The target was a DUF1447 family protein from Planococcaceae.

Target sequence: MKKYVIQYHIEKGLVVERTVEANSKEEVADRVQAEQIVQYMDNFGELNLFNKEDVKLVKIKDYADPVFTSRRGG

Starting nanobody, numbered sequentially along the chain: QVQLVQSGGGLVQAGGSLRLSCAASVRAFSILNLGWYRQAPGKQRELVADISTGGSTIYADSGKGRFTISRDNAKNTVYLQMNRLKPEDTAVYYCHARLIGEVIIHAWGQGTQVTVSS

Structure prediction before any mutation:
Amino acid sequence: MKKYVIQYHIEKGLVVERTVEANSKEEVADRVQAEQIVQYMDNFGELNLFNKEDVKLVKIKDYADPVFTSRRGG
Amino acid sequence: QVQLVQSGGGLVQAGGSLRLSCAASVRAFSILNLGWYRQAPGKQRELVADISTGGSTIYADSGKGRFTISRDNAKNTVYLQMNRLKPEDTAVYYCHARLIGEVIIHAWGQGTQVTVSS
């Protein structure tokens, strides 16, 4: 399995990003197409939900090492 | 939610300076990773500078030594000081924030035009 990044582009420059493991971008795309509601826990302990209907574009990318992880000088 | 509002762009002669500002509307500014990106017409968006939650900075080679990113956590604002500007610095500049948790939340500012005339 490989890591893939899913970017949900919502409005006004807001992007929600997840990392998932899958065998292909096509498998990831099938999972995304089956979603109706996306949910996540935020940094303040609040559960956020948004409808897939509110997403303008979904990008599926190969995972790359996060620049912030390698630059955690702070 | 994270909303970013930019200011400070404009037209400047080569050799001049500009300071870009980006104010964030967020609950906890201090936990954001912040950066500036730019995009010239017909080119891909590129990193200019990043600043971590702890204040560590990274600069793209194109602006290293001329550009300084800084943050003021009391004012919820990130800055890009641009000195010794060149015509090739002409671009739309974007403020960027990342909030890292279970997911990564990216927020982008609206963009501000910087035009450097020779």
């Amino acid at each position: 399995m490989k890591k893939y990044v899913i970017q949900y582009h919502i409005e006004k420059g807001l992007v929600v990003e997840r990392t998932v493991e899958a065998n292909s971008k096509e498998e990831v795309a099938d999972r995304v197409q089956a979603e109706q509601i996306v949910q996540y826990m935020d940094n303040f302990g609040e559960l956020n939900l948004f409808n897939k209907e509110d997403v303008k574009l979904v990008k599926i990318k190969d995972y790359a090492d996060p620049v912030f992880t390698s630059r955690r000088g702070g | 939610q994270v909303q970013l509002v930019q200011s400070g762009g404009g037209l400047v002669q080569a050799g001049g300076s500009l300071r870009l500002s980006c104010a964030a509307s967020v609950r906890a500014f201090s936990i954001l990773n912040l950066g500036w990106y730019r995009q010239a017409p017909g080119k891909q968006r590129e990193l200019v500078a990043d600043i971590s939650t702890g204040g560590s900075t990274i600069y793209a080679d194109s602006g290293k030594g001329r550009f300084t990113i800084s943050r003021d956590n009391a004012k919820n604002t990130v800055y890009l000081q641009m000195n010794r500007l060149k015509p090739e610095d002409t671009a739309v500049y974007y403020c960027h924030a990342r909030l890292i948790g279970e997911v990564i939340i990216h927020a982008w500012g609206q963009g501000t035009q910087v035009t450097v005339s020779s």

All structures and changes in binding described here were computed from modelled interfaces, and none was measured.

## Step 1: Ile105Leu

Ile105, in the binder's CDR3 loop, rested against the target's strand residues Val16 and Tyr40. Changing it to leucine made predicted affinity much lower, so the starting design remained the parent. The variant could not be placed reliably on the target, which left no contacts to explain why such a small change cost so much.

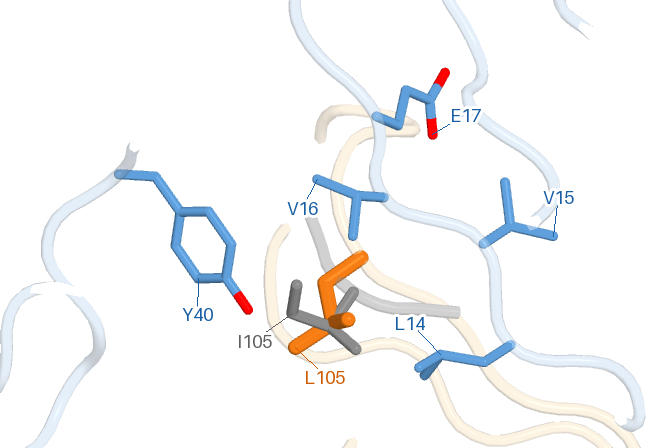
Ile105Leu is overlaid on the parent's pose near target Val16 and Tyr40, with the old side chain gray, the new one orange and target residues blue. Only one of the repeated predictions is pictured each time, with dashes for its possible hydrogen bonds; only those that persist from model to model count as bonds in the text.

## Step 2: Ile100Tyr and Ile105Leu

The same leucine was paired with Ile100Tyr in CDR3, where the isoleucine made a backbone hydrogen bond to target Asn43. Predicted affinity was again far lower, and the parent stayed. No dependable pose emerged. Since Ile105Leu had done the same alone, this step said little about the tyrosine.

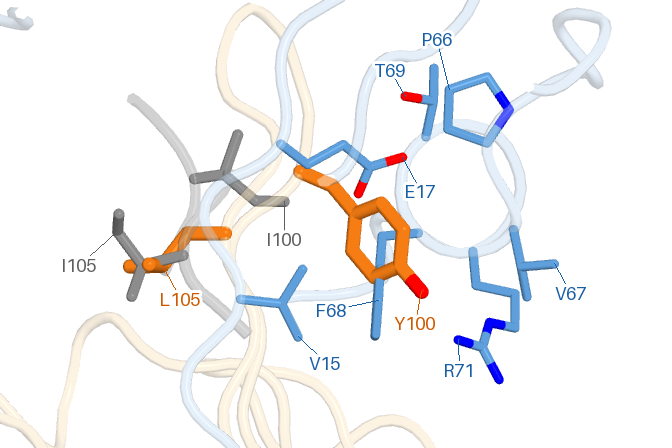
Ile100Tyr and Ile105Leu are overlaid on the parent's pose near target Val15, Glu17, Phe68 and Arg71.

## Step 3: Asn33Asp and Leu99Glu

Two acidic side chains replaced the binder's Asn33 in CDR1, which had no stable target contact, and Leu99 in CDR3, which lay against target Asn43. Predicted affinity was much higher, and this variant became the parent.

Glu99 hydrogen-bonded to target Asn43, while Asp33 grazed the target's helical Arg71 and Arg72. The binder's Glu102 also gained a salt bridge with target Arg18. Glutamate plausibly suited the polar amide better than leucine had, and aspartate may have complemented the arginines' positive charge, but this step could not divide the credit.

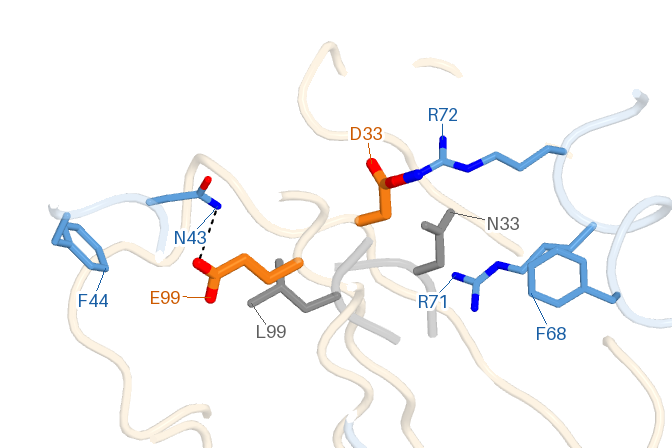
Asn33Asp and Leu99Glu are shown with target Asn43, Arg71 and Arg72.

## Step 4: Gly35Ser and Ile105Thr

Gly35 in CDR1, which had no regular partner on the target, became serine, and Ile105, against target Val16 and Tyr40, became threonine. The pair gave lower predicted affinity and was dropped. Ser35 found no partner either, and Thr105 only skimmed target Leu14, Val15, Val16 and Tyr40. A smaller, more polar side chain probably filled this hydrophobic patch less well, although the serine may have contributed.

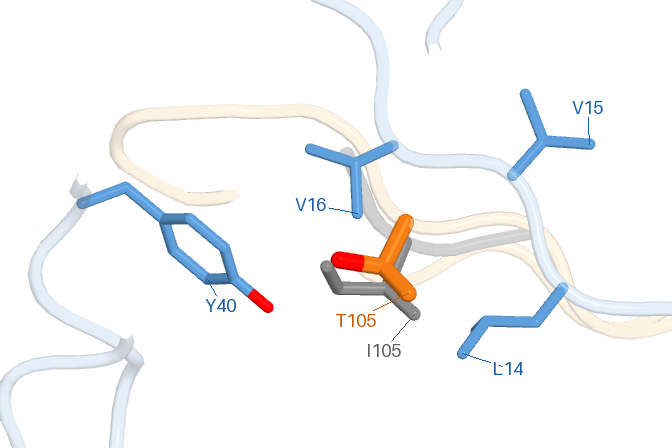
Ile105Thr is shown beside target Leu14, Val15, Val16 and Tyr40.

## Step 5: Ile105Leu

Leucine again replaced the isoleucine facing target Val16 and Tyr40, now in a parent carrying Asp33 and Glu99. Predicted affinity was essentially unchanged, and the parent kept Ile105. Leu105 lay against the same target residues. The contrast with step 1 suggested that an interface better supported elsewhere could absorb a change in side-chain shape.

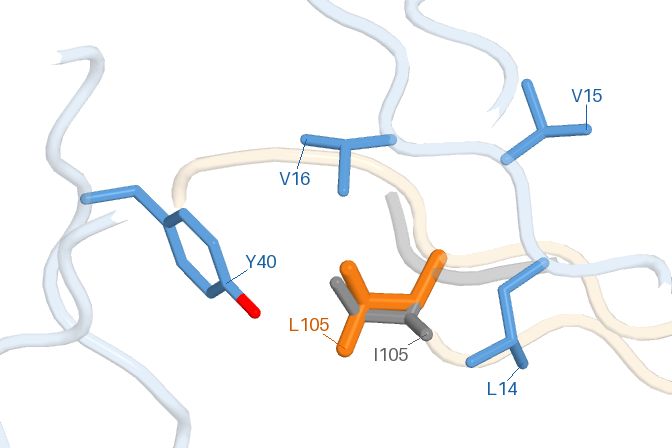
Ile105Leu is shown against target Val16 and Tyr40.

## Step 6: Leu34Phe

The binder's Leu34, a CDR1 residue without persistent target contact, was enlarged to phenylalanine. This left predicted affinity about the same, and the mutation was not kept. Phe34 did not engage the target either, which probably explained why the added ring made little difference.

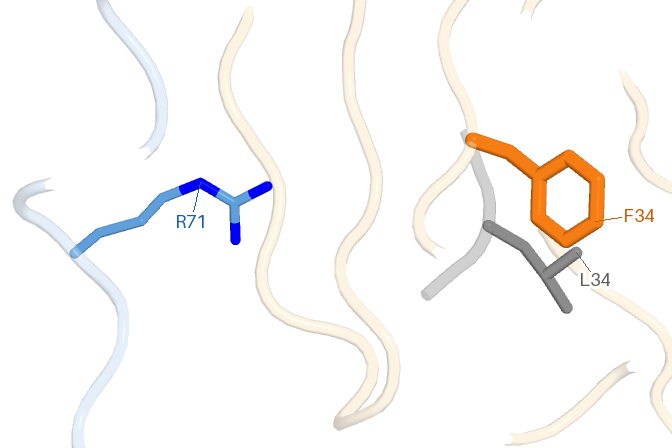
Leu34Phe is shown with target Arg71.

## Step 7: Ile100Tyr

Ile100Tyr was now tried alone, at the CDR3 position that made a backbone hydrogen bond to target Asn43. The result was higher predicted affinity, and Tyr100 joined Asp33 and Glu99 in the parent.

The backbone bond survived, and the tyrosine lay against target Arg72. Elsewhere, the binder's Asp50 met target Phe68, its Ser56 formed a backbone hydrogen bond to target Arg71, and its Ile104 settled against target Glu17. Aromatic rings often pair well with arginine, so the new contact may have helped both directly and by steadying the surrounding interface.

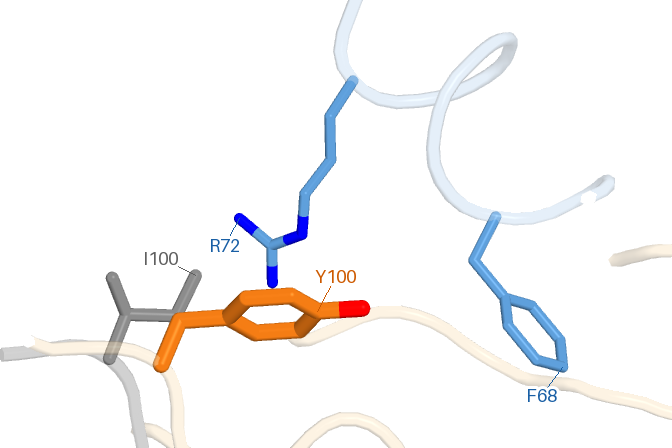
Ile100Tyr is shown near target Phe68 and Arg72.

## Step 8: Gly101Leu and Ile104Thr

Both mutations fell in CDR3. Gly101 only brushed target Asn43, whereas Ile104 leaned on target Glu17 and shared a backbone-to-backbone hydrogen bond with it. Predicted affinity came out much lower, and neither mutation was retained.

Leu101 reached target Tyr40, Asp42 and Asn43, and the binder's Ile31 also met Asn43. Thr104 kept only the backbone bond. The binder lost Tyr100's bond to target Asn43, Glu102's salt bridge with target Arg18 and His106's packing against target Val15. Replacing a flexible glycine may have distorted the loop, though the threonine could also have been responsible.

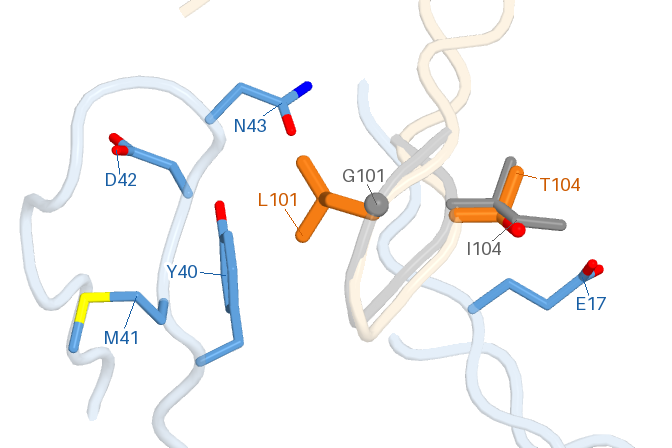
Gly101Leu and Ile104Thr are shown with target Glu17, Tyr40, Asp42 and Asn43.

## Step 9: Arg27Glu and Ile58Ala

Arg27 in CDR1 lay against target Phe44 and formed a salt bridge with target Glu46, while Ile58 in CDR2 touched target Val67 and Arg71. With glutamate and alanine in their places, predicted affinity was lower, and the parent stood.

Glu27 had no lasting contact, as might be expected of an acid near another acid. Ala58 touched target Phe68 instead of the former partners, and the binder's Ser56 lost its bond to target Arg71. Either the charge reversal or the shortened side chain could have caused the decline.

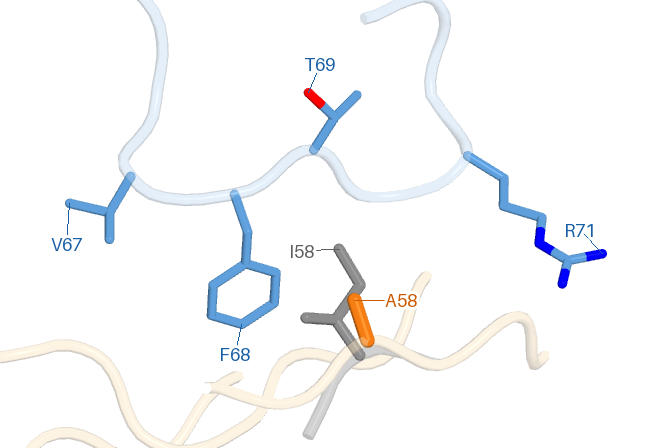
Ile58Ala is shown beside target Val67, Phe68 and Arg71.

## Step 10: Ile31Gln and Ile104Trp

Glutamine replaced Ile31 in CDR1, which lightly touched target Asn43, and tryptophan replaced Ile104, which rested on target Glu17. The variant had lower predicted affinity and was set aside. Gln31 made no stable contact. Trp104 kept the backbone bond to Glu17 but lay against target Pro66, and the binder's His106 lost its packing with target Val15. The bulky ring may have fitted poorly beside the strand, but its effect was not isolated.

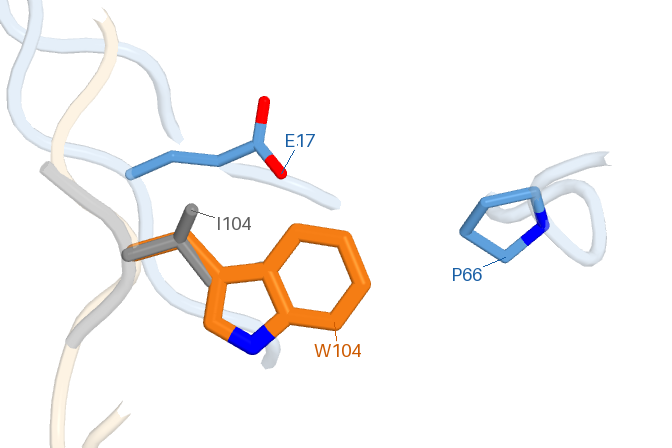
Ile104Trp is shown with target Glu17 and Pro66.

## Step 11: Arg98Phe and Tyr100Leu

In CDR3, Arg98 touched target Phe68 and sat near the like charge of target Arg71, while Tyr100 lay against target Arg72. Exchanging them for phenylalanine and leucine lowered predicted affinity, so the parent was retained.

Phe98 had no lasting contact, and Leu100 kept only the backbone bond to target Asn43. The binder's Asp50 lost both its contact with Phe68 and its salt bridge with Arg71. Any relief of charge repulsion was apparently outweighed by these losses along the target's helical region.

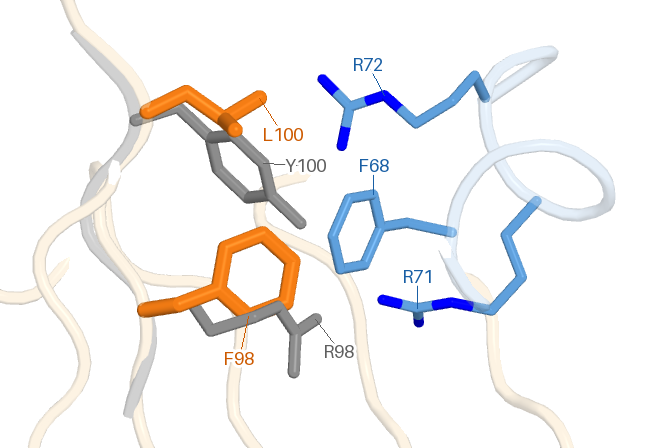
Arg98Phe and Tyr100Leu are shown with target Phe68, Arg71 and Arg72.

## Step 12: Ile104Asp

The binder's Ile104, which met target Glu17 through both packing and a backbone bond, became aspartate. Predicted affinity was far lower, and isoleucine stayed. The backbone bond persisted, but two negative charges now sat close together, making repulsion a likely cause. The binder's Asp50 and Arg98 also came away from target Phe68, suggesting that the disturbance spread.

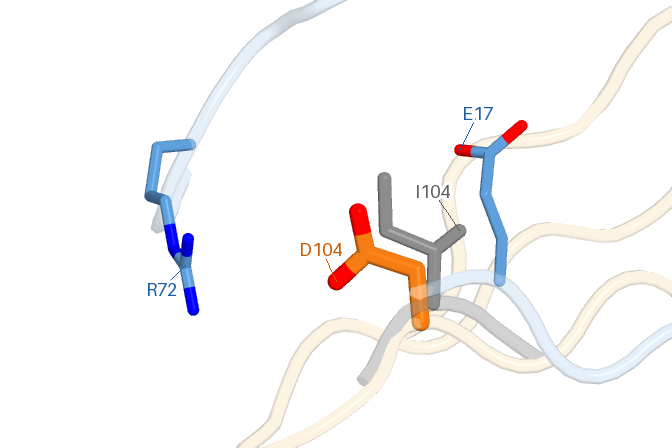
Ile104Asp is shown with target Glu17 and Arg72.

## Step 13: Glu99Leu and Ile104Leu

The binder's Glu99, hydrogen-bonded to target Asn43, reverted to leucine, and Ile104, against target Glu17, also became leucine. Much lower predicted affinity followed, and both mutations were discarded. Leu104 preserved the packing and the backbone bond, whereas Leu99 touched Asn43 without a hydrogen bond. That pointed to position 99 as the likelier cause, without excluding a cost from the altered branching at 104.

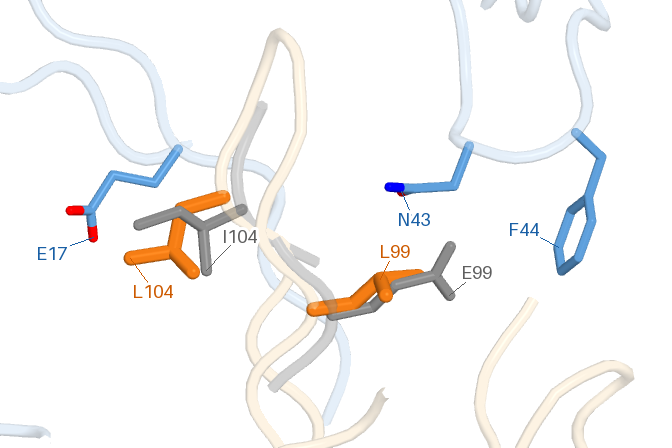
Glu99Leu and Ile104Leu are shown with target Glu17, Asn43 and Phe44.

## Step 14: Arg98Trp

Tryptophan alone replaced the binder's Arg98, next to target Phe68 and Arg71. This made predicted affinity much lower, and the parent was unchanged. Trp98 lay against target Phe68, Thr69 and Arg71, but the binder's Asp50 lost its packing with Phe68, as did Ile104 with target Glu17. The large, rigid ring may have made its own contacts at the expense of the wider fit.

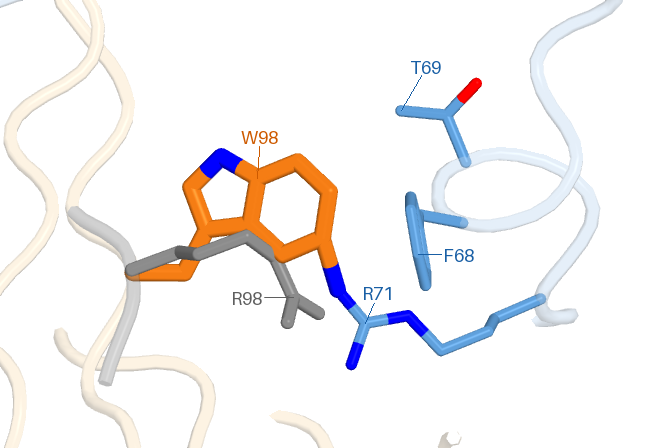
Arg98Trp is shown against target Phe68, Thr69 and Arg71.

## Step 15: Val103Tyr

Val103 in CDR3, nestled among target Val16, Arg18 and Tyr40, was changed to tyrosine. Predicted affinity was lower than the parent's, so valine remained.

Tyr103 kept those partners, added target Glu17 and Val38, and hydrogen-bonded to Arg18. However, the binder lost Glu102's salt bridge with that arginine, Ile104's packing with Glu17 and Ser56's bond to target Arg71. The larger residue seemed to displace interactions worth more than those it added.

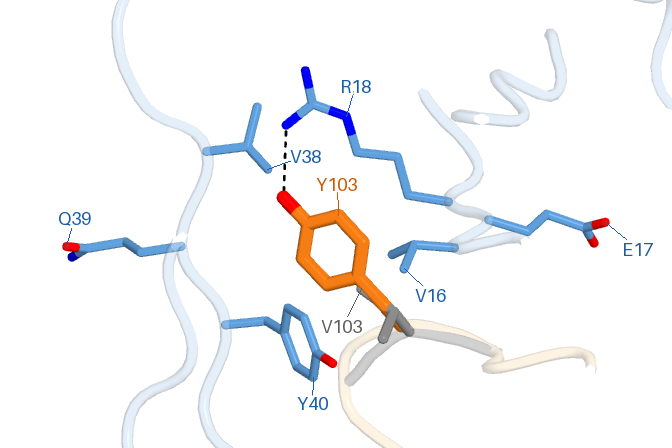
Val103Tyr is shown among target Val16, Glu17, Arg18, Val38 and Tyr40.

## Step 16: Arg98Asn

A short, neutral asparagine replaced the binder's Arg98, which touched target Phe68 close to target Arg71. The mutation led to lower predicted affinity and was not adopted.

Asn98 only grazed target Arg72, which the binder's Leu47 and Asp50 now also touched. Asp50 lost its contact with Phe68 and its salt bridge with Arg71, and the binder's Ser56 lost its bond to Arg71. Every replacement of Arg98 had separated Asp50 from Phe68, suggesting that arginine helped organize this region despite the nearby positive charge.

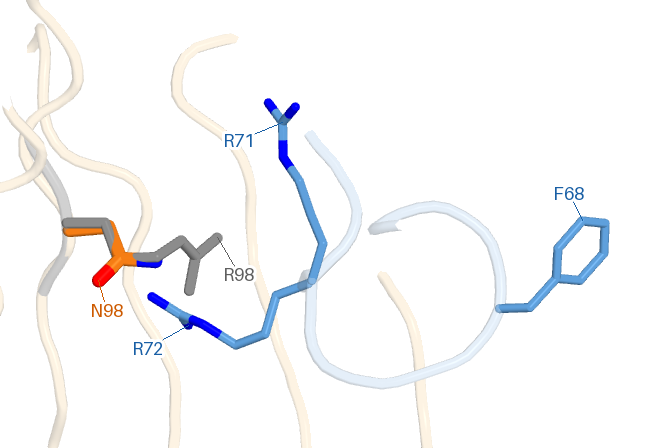
Arg98Asn is shown near target Phe68, Arg71 and Arg72.

## Step 17: Glu99Tyr

The binder's Glu99, a hydrogen-bond partner of target Asn43, became tyrosine. Predicted affinity was far lower, and glutamate was kept. Tyr99 touched Asn43 without bonding to it, and the binder's Glu102 lost its salt bridge with target Arg18. Leucine had likewise offered only packing, so the likely lesson was that this site preferred a well-placed carboxylate to a bulkier or greasier surface.

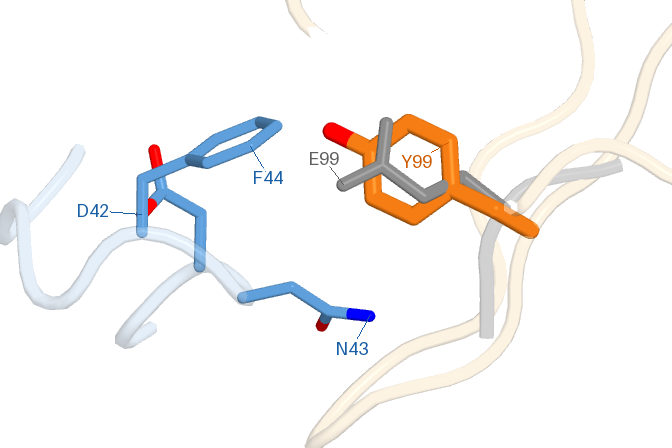
Glu99Tyr is shown beside target Asp42, Asn43 and Phe44.

## The resulting design

The best design came from step 7 and carried Asn33Asp, Leu99Glu and Ile100Tyr. Its predicted affinity was much higher than the starting design's, and its interface was modelled with confidence.

Final sequence: QVQLVQSGGGLVQAGGSLRLSCAASVRAFSILDLGWYRQAPGKQRELVADISTGGSTIYADSGKGRFTISRDNAKNTVYLQMNRLKPEDTAVYYCHAREYGEVIIHAWGQGTQVTVSS

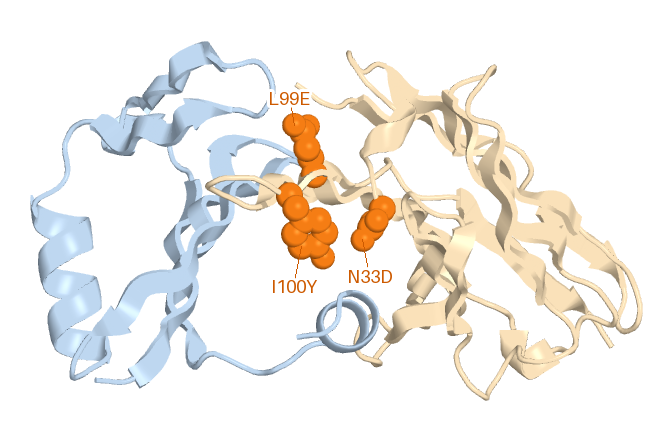
The whole complex is shown with the target pale blue, the binder pale orange and the side chains of Asp33, Glu99 and Tyr100 as orange spheres.

## What the predictions favored

Along the target's strands, the predictions favored backbone pairing backed by modestly sized hydrophobic side chains. The binder's Ile104, His106 and Trp108 bonded to the backbones of target Glu17, Val15 and Gly13, respectively, while its Val103 and Ile105 covered target Val16 and Tyr40.

Around this core, they favored matched polar partners: binder Glu99 for target Asn43, binder Glu102 for target Arg18, and binder Arg27 for target Glu46. At the target's helical region, the binder's Asp33 and Asp50 formed salt bridges with Arg72 and Arg71, its aromatic Tyr100 lay against Arg72, and its Ile58 and Arg98 met Val67 and Phe68. Single mutations supported the choices at binder positions 98, 99, 100, 103 and 104, while the preference for isoleucine over leucine at 105 depended on the parent. The other assignments rested on paired mutations or modelled contacts alone.

The predictions disfavored an acid at binder position 104, tyrosine at 103, and every tested replacement of Arg98 or Glu99. Larger side chains repeatedly added contacts yet lowered predicted affinity, and extra bulk was favored only at position 100, where the existing hydrogen bonds and salt bridges survived.